User: The target is dihydrofolate reductase from Alphaproteobacteria.

Target sequence: MTYPANDPKGARVTIVLAADDGDGIGQDGGLPWHLPGDLAFFKRVTRGHPVVMGRTTHDAIGRALPGRTNVVVSRNPAYQPAEGCVLAGSLDEGLAQARAAPGGEDIMVIGGAAIFEQALSYADVFYLTRVHASFPADTALPDPDWASWRETWRDERAADDANAHPHTFLRYERVS

Starting minibinder: MDEDEKKMVKFYLVLKKIREKHGIEPIKSQLGLLVPDGVEEFAEKHGLTEEEREELRKAAEEAA

The predicted pose of the binder on its target:
Amino acid sequence: MTYPANDPKGARVTIVLAADDGDGIGQDGGLPWHLPGDLAFFKRVTRGHPVVMGRTTHDAIGRALPGRTNVVVSRNPAYQPAEGCVLAGSLDEGLAQARAAPGGEDIMVIGGAAIFEQALSYADVFYLTRVHASFPADTALPDPDWASWRETWRDERAADDANAHPHTFLRYERVS
Amino acid sequence: MDEDEKKMVKFYLVLKKIREKHGIEPIKSQLGLLVPDGVEEFAEKHGLTEEEREELRKAAEEAA
């Protein structure tokens, strides 16, 4: 396991995101789909760990996620995140704050695209929900350099009454 | 389907039923309704009945 810091017991950085068949991850600051199965998966993976996100993702959520330290990254020092959130001026600052928080041995980077792109060089684990459909999207999954990653787990889900699209939960670990 | 997923599905379906009854557009992120004040603010904004508010509150608390 590779850590982003010089500390031999440094924190793990885990990226959590969902993308459609065309690698679309967002439209107009929100998700083009609503899958309660993916929300449940998100909750399970992130529970007990700090979450790190950009302003656009935080604005879409609108509140601090309960039971987790919420770090919002924005270069605008006047930005006011929701009550209970921590503001960081950069991803590096945000990761340092998350590392010091309860559950900081595994830091959950949850979006958006600009934050994912920056976080890829730090990430040890990458959870991807592949939504098996195609949506109009204005934001795409940054190229993770898939040769650097190995799929270590998957769980395939059919569409159902509540989840309108089939989807696959995937876990990748960085090849070391 | 595990128990956490069942609770999230229930929350999604309760919210969908209420939104459609009131003509409310889909929201950008349902995570904001899973926090303590989220349901109450949503209910006040859209004029939900006490029954609707209680149903949504219970579902959100269980899914949170």

All structures and binding effects here are computed predictions, not measurements.

In the first round, changing the binder from G to V at position 32 and from V to L at position 35 would impair recognition of the target. True?

Expert: Not true; predicted recognition stays steady. Like the glycine, V32 only grazes the target. L35 keeps the valine's contacts with target R63 and P66 and adds L65. Elsewhere, binder K28 loses its hydrogen bond to the backbone of target D28, and binder L31 loses contact with target F42, so gains and losses may cancel. The starting sequence remains the working design.

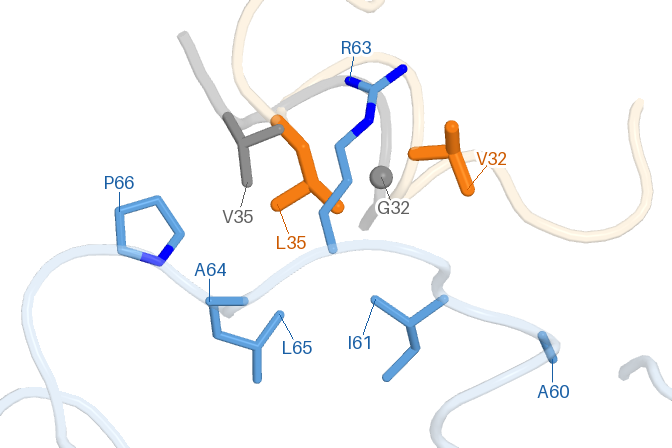
G to V at position 32 and V to L at position 35, with old side chains gray, new ones orange, and target residues including I61, R63, L65 and P66 blue. Dashes in these pictures mark polar contacts in a single prediction; the text follows the consensus of the predictions, so the two can differ.

User: Is the variant with only G to Q at position 32 worse at binding than the working design?

Expert: No, they are predicted to be comparable. Where glycine hardly meets the target, glutamine rests against target I61 and hydrogen bonds to the backbone of A60. These contacts bring no clear benefit, and G32 stays.

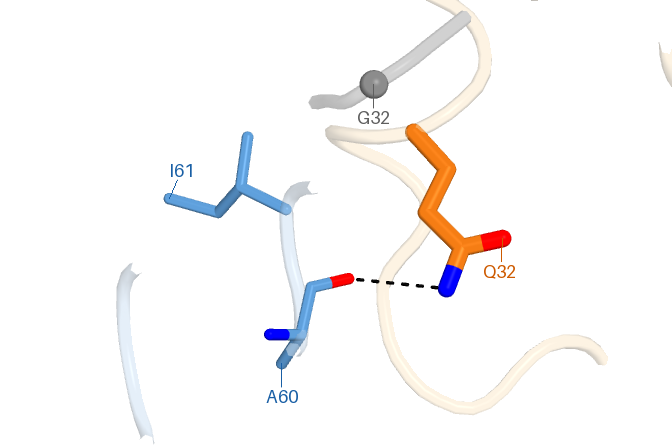
G to Q at position 32, beside target A60 and I61.

User: Is Y to W at position 12 an improvement over the working design?

Expert: No, it is modelled as on par. In the binder's first helix, tyrosine lies against target P36 and A162, while tryptophan keeps P36 and trades A162 for H34. Either aromatic ring seems able to cover this patch, and Y12 is retained.

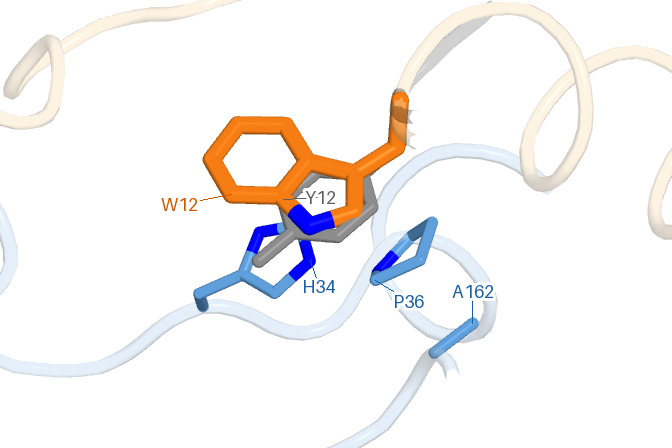
Y to W at position 12, with target H34, P36 and A162.

User: Would E to Y at position 41 be preferred for engaging the target?

Expert: No; neither version is expected to bind better. Binder E41, in the third helix, forms a salt bridge with target R63, which tyrosine merely brushes. That suggests the bridge contributes little on balance. The substitution is not kept.

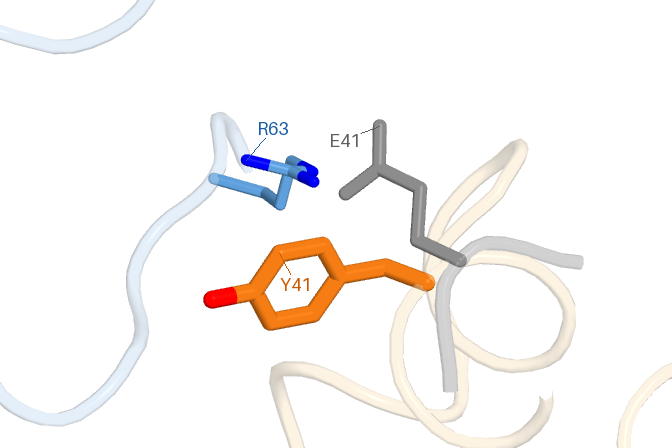
E to Y at position 41, near target R63.

User: Do Q to Y at position 30 and G to Q at position 38 make the binder stick better?

Expert: No, computed binding stays roughly where it was. Y30 settles against target H34 and Q38 against target R63, where the original residues make only glancing contact. The closer fit yields no clear gain, so neither is carried forward.

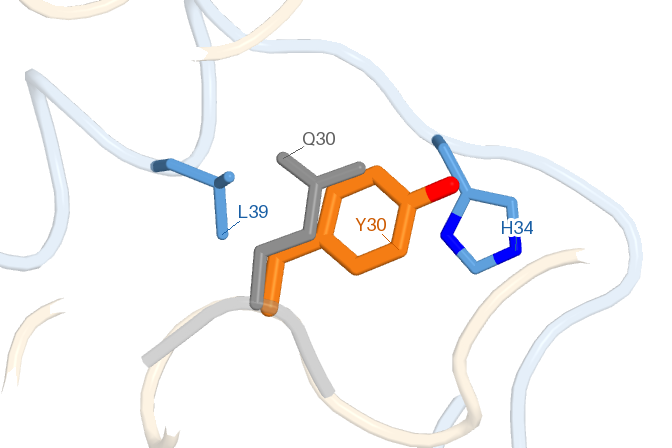
Q to Y at position 30, with target H34 and L39.

User: R to M at position 19 together with E to S at position 62 would impair recognition. True?

Expert: Not true; recognition is predicted to improve. Position 19, in the first helix, has no stable target contact before or after. In the fourth helix, E62 skims target K43, and serine gives up even that. The contacts do not explain the gain, and neither substitution can be credited alone. Both enter the working design.

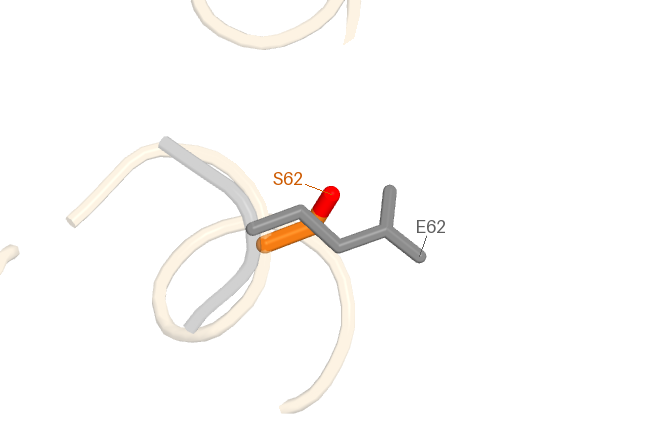
E to S at position 62, with no target residue close enough to be drawn.

User: Is the variant with L to M at position 31 worse at binding than the working design?

Expert: Yes, it is predicted to be worse. Binder L31, in the second helix, sits against a hydrophobic cluster of target L39, F42, I61 and L65. Methionine reaches the same residues, so the difference may lie in shape: an unbranched, flexible chain could fit less snugly and cost more to hold still. Leucine stays.

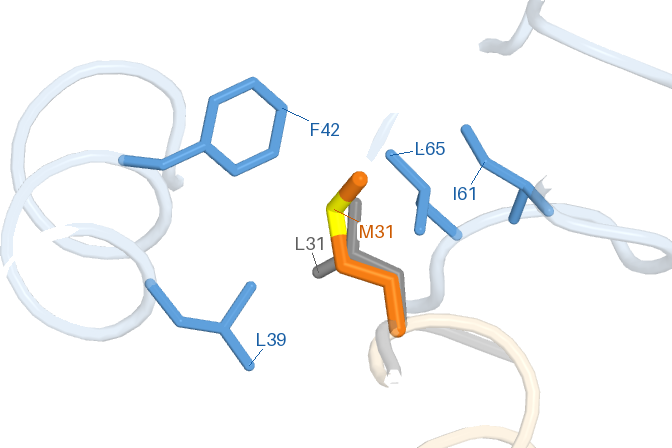
L to M at position 31, among target L39, F42, I61 and L65.

User: Is Q to L at position 30 an improvement for binding the target?

Expert: Yes, a predicted improvement. In the working design, Q30 touches target H34 and hydrogen bonds to it. Leucine gives up the bond but lies against both H34 and L39. Binder L13 also gains contact with target A162, and binder K28 with target G29. Nonpolar contact with target L39, which the earlier tyrosine does not establish, plausibly outweighs the lost bond. L30 joins the working design.

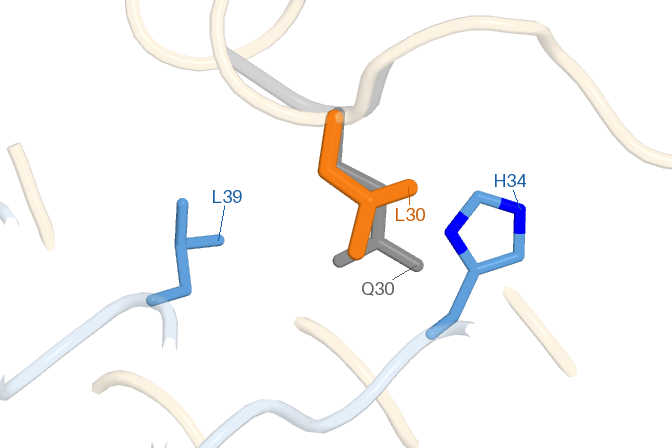
Q to L at position 30, beside target H34 and L39.

User: Would a variant with I to Y at position 27 and L to F at position 31 be preferred?

Expert: No, the working design is expected to bind far better. Binder I27, in a loop, has a backbone hydrogen bond with target H34, which Y27 scarcely reaches. F31 keeps target L39, F42 and I61 and adds L65, but binder K28 loses target G29 and A60, and binder L34 loses target L39. The bulky ring may displace its neighbours, though this round cannot separate the two substitutions. Both are dropped.

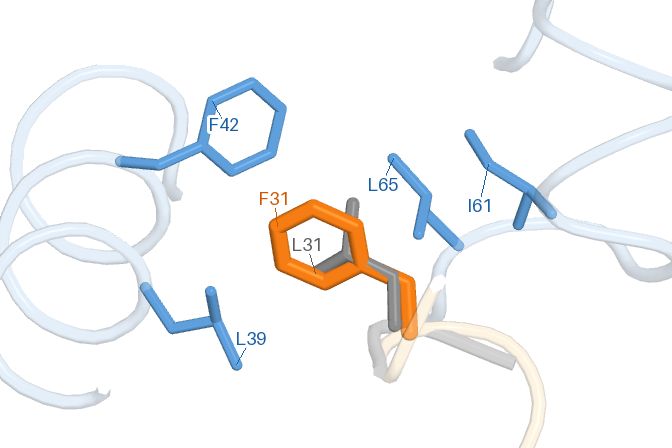
L to F at position 31, with target L39, F42, I61 and L65.

User: Does pairing K to F at position 28 with L to F at position 31 make the binder stick better?

Expert: No, it makes predicted binding far worse. Binder K28 lies along target G29, G30 and A60 and shares a backbone-to-backbone hydrogen bond with the target's own L31. F28 exchanges these for contact and a backbone hydrogen bond with target H34. F31 keeps the leucine's partners, yet binder S29, L34 and V35 lose target I61, L39 and P66, respectively. F31 is common to this round and the previous one, which makes it a suspect without isolating it. Neither substitution is kept.

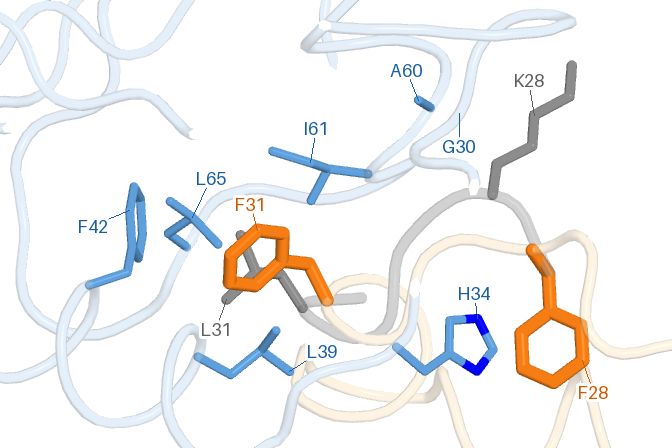
K to F at position 28 and L to F at position 31, with target residues including G30, H34, L39, F42, A60 and I61.

User: S to L at position 29 would impair recognition of the target. True?

Expert: Not true; modelled recognition holds steady. In this loop, leucine keeps the serine's contacts with target A60 and I61 and also reaches target L31. Next door, binder K28 slips away from target G29, G30 and A60, possibly offsetting the gain. S29 stays.

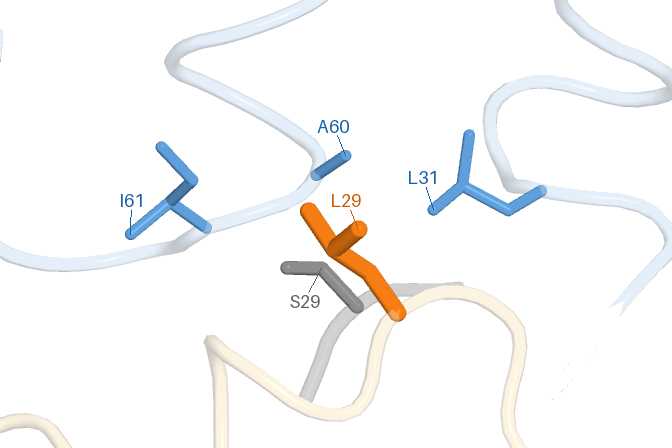
S to L at position 29, near target L31, A60 and I61.

User: Is the variant with Y to Q at position 12 worse at binding?

Expert: Yes, computed binding is worse. Y12 now spans target H34, P36 and A162, whereas glutamine holds only P36, and binder L13 loses A162 too. Binder E5 gains contact with target G37 and a hydrogen bond to N163, but also nears the like-charged D160. Since tryptophan is tolerated here, a broad aromatic face seems to be what matters. Y12 is retained.

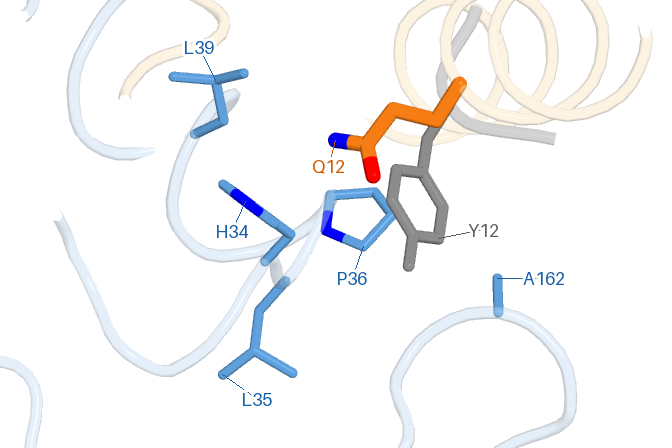
Y to Q at position 12, with target residues including H34, P36 and A162.

User: Is M to Y at position 8 an improvement over the working design?

Expert: No, it is predicted to be a large step backward. M8, in the first helix, nestles against target P36, L39 and A40. Tyrosine keeps these and adds K43, and binder E5 gains target G37, but binder S29 loses target I61 and binder V35 loses target P66. The rigid ring may shift how the binder sits, loosening contacts farther away. Methionine stays.

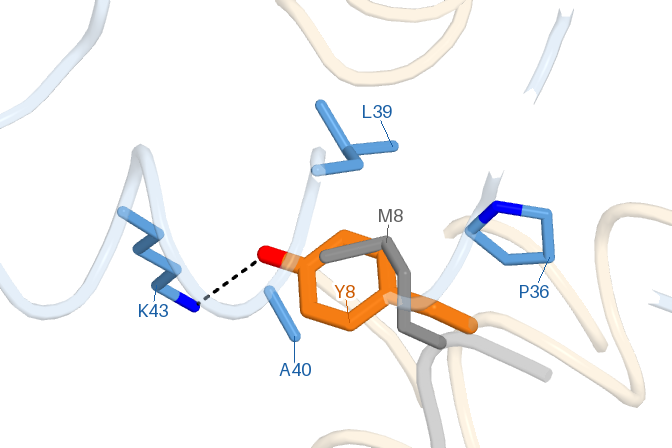
M to Y at position 8, beside target P36, L39, A40 and K43.

User: Would L to P at position 31 with E to N at position 41 be preferred for engaging the target?

Expert: No, the working design is modelled as binding far better. Proline keeps target L39 but loses F42 and I61, N41 cannot form the salt bridge with target R63, and binder K28 loses target G29 and G30. Losing that bridge is tolerated with tyrosine at position 41, so the likelier cause is proline, which is short and constrains the backbone, though it is not tested alone. Both are discarded.

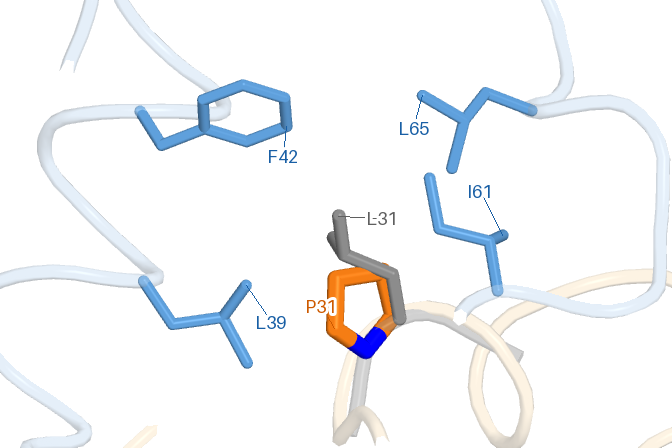
L to P at position 31, with target L39, F42, I61 and L65.

User: Does L to I at position 31 make the binder stick better?

Expert: No, predicted binding is about unchanged. Isoleucine keeps target L39, F42 and I61 and adds L65, while binder K28 loses contact with target G29, G30 and A60. A branched aliphatic side chain of leucine's size appears to suit the cluster. The working design keeps leucine.

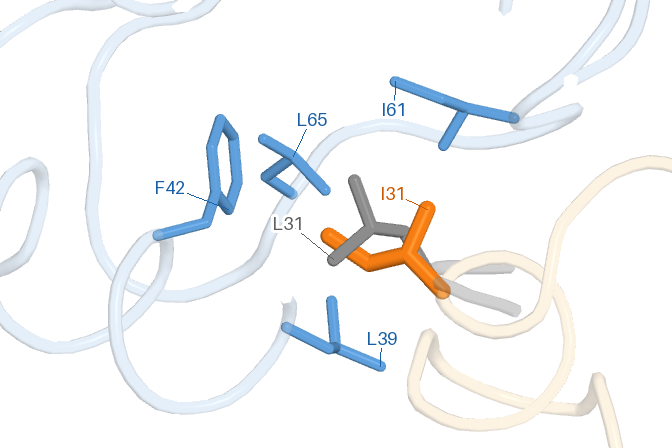
L to I at position 31, among target L39, F42, I61 and L65.

User: L to Y at position 31 would impair recognition. True?

Expert: True, recognition is expected to suffer. Tyrosine meets the same target residues as isoleucine, and binder E5 gains target G37. However, binder K28 loses target G29 and A60 along with its backbone hydrogen bond to target L31. The ring may be too bulky to fit without disturbing that binder loop, and it is not adopted.

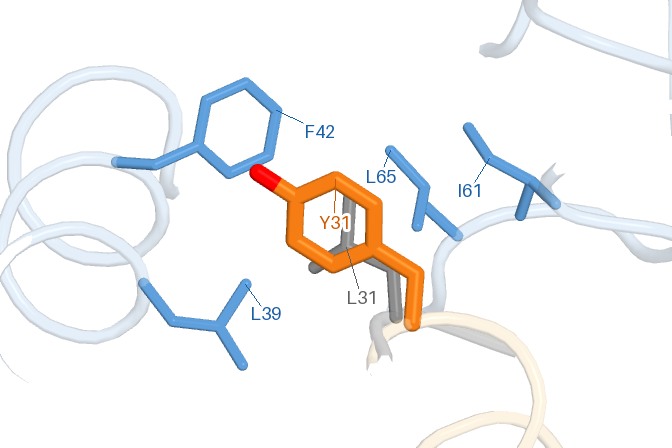
L to Y at position 31, beside target L39, F42, I61 and L65.

User: Is the variant with L to E at position 31 worse than the working design?

Expert: Yes, its predicted binding is worse. Glutamate touches target L39, I61 and L65 but loses F42. Binder K28 also loses target G29 and A60, and binder S29 loses target I61. Placing a charge among hydrophobic side chains is probably costly. Leucine remains.

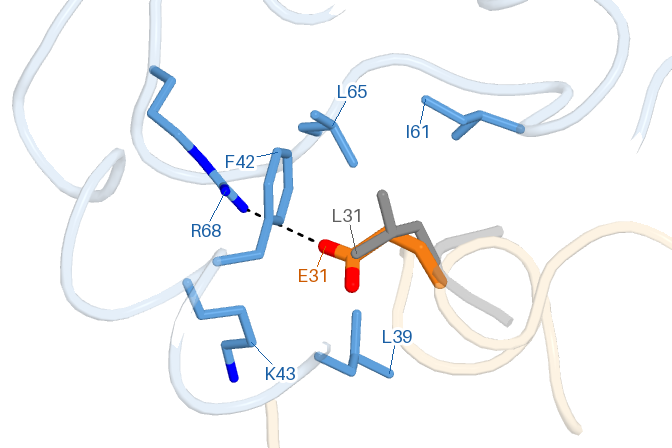
L to E at position 31, with target L39, F42, K43, I61, L65 and R68.

User: Is I to P at position 27 an improvement for binding the target?

Expert: Yes, a computed improvement. Proline loses the isoleucine's backbone hydrogen bond with target H34 and makes little contact itself. However, binder P26 now leans on H34, and binder G32 gains a backbone hydrogen bond with target R63. Proline may stiffen the loop in a shape that places nearby residues well. P27 enters the working design.

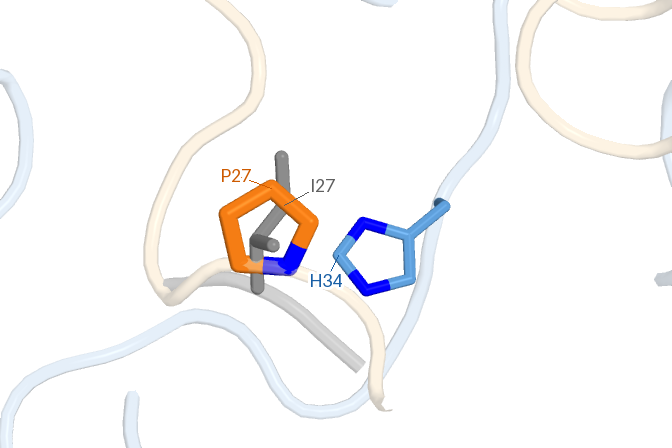
I to P at position 27, near target H34.

User: Would L to W at position 13 be preferred over the working design?

Expert: No; neither is predicted to bind better. Binder L13 touches target A162, and tryptophan extends that to D161, but binder Y12 loses target H34, perhaps an even trade. L13 stays.

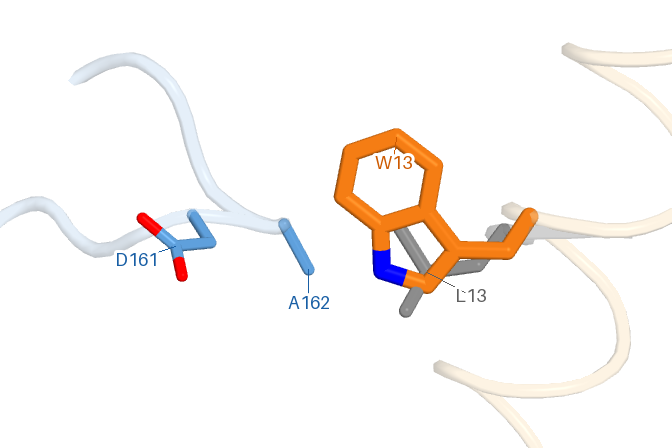
L to W at position 13, beside target D161 and A162.

User: Which design is best overall, and what does this target want from a binder?

Expert: The best carries R to M at position 19, I to P at position 27, Q to L at position 30 and E to S at position 62. It is predicted to bind far better than the start, with a confidently modelled interface.

Final sequence: MDEDEKKMVKFYLVLKKIMEKHGIEPPKSLLGLLVPDGVEEFAEKHGLTEEEREELRKAAESAA

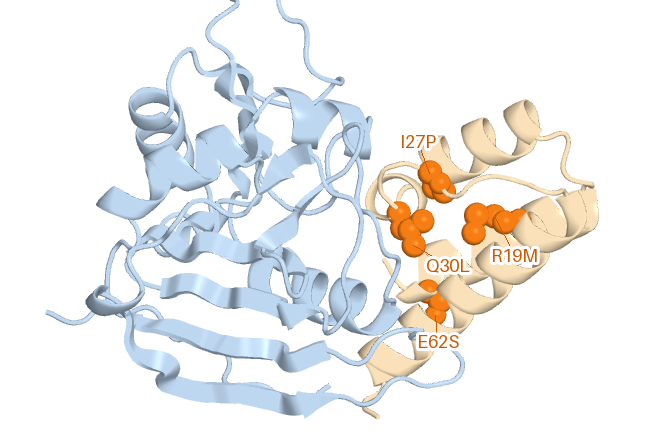
The whole final complex, with the target pale blue, the binder pale orange, and side chains that differ from the start as orange spheres.

The predictions favor a closely fitted hydrophobic centre. Binder position 31 does best with leucine or isoleucine against target L39, F42 and I61. Position 30 favors leucine across target H34 and L39, position 8 methionine over tyrosine against target P36, L39 and A40, and position 12 an aromatic ring on target P36. In the binder loop they favor P27, with K28 retained along target G29 and G30. M19 and S62 help as a pair, for reasons the contacts do not reveal.

Around that centre, binder D2 and D4 form modelled salt bridges with target R44, D4 with R47, E5 with R157 and E41 with R63. Of these acidic residues only E41 is varied, and it appears replaceable.

The predictions argue against methionine, tyrosine or glutamate at position 31, and probably phenylalanine or proline, which appear only in paired substitutions. They also disfavor tyrosine at position 8 and glutamine at position 12. Larger side chains at positions 13, 29, 32, 35 and 38 add contacts without a clear predicted gain, so fit at the centre seems to matter more than extra bulk around it.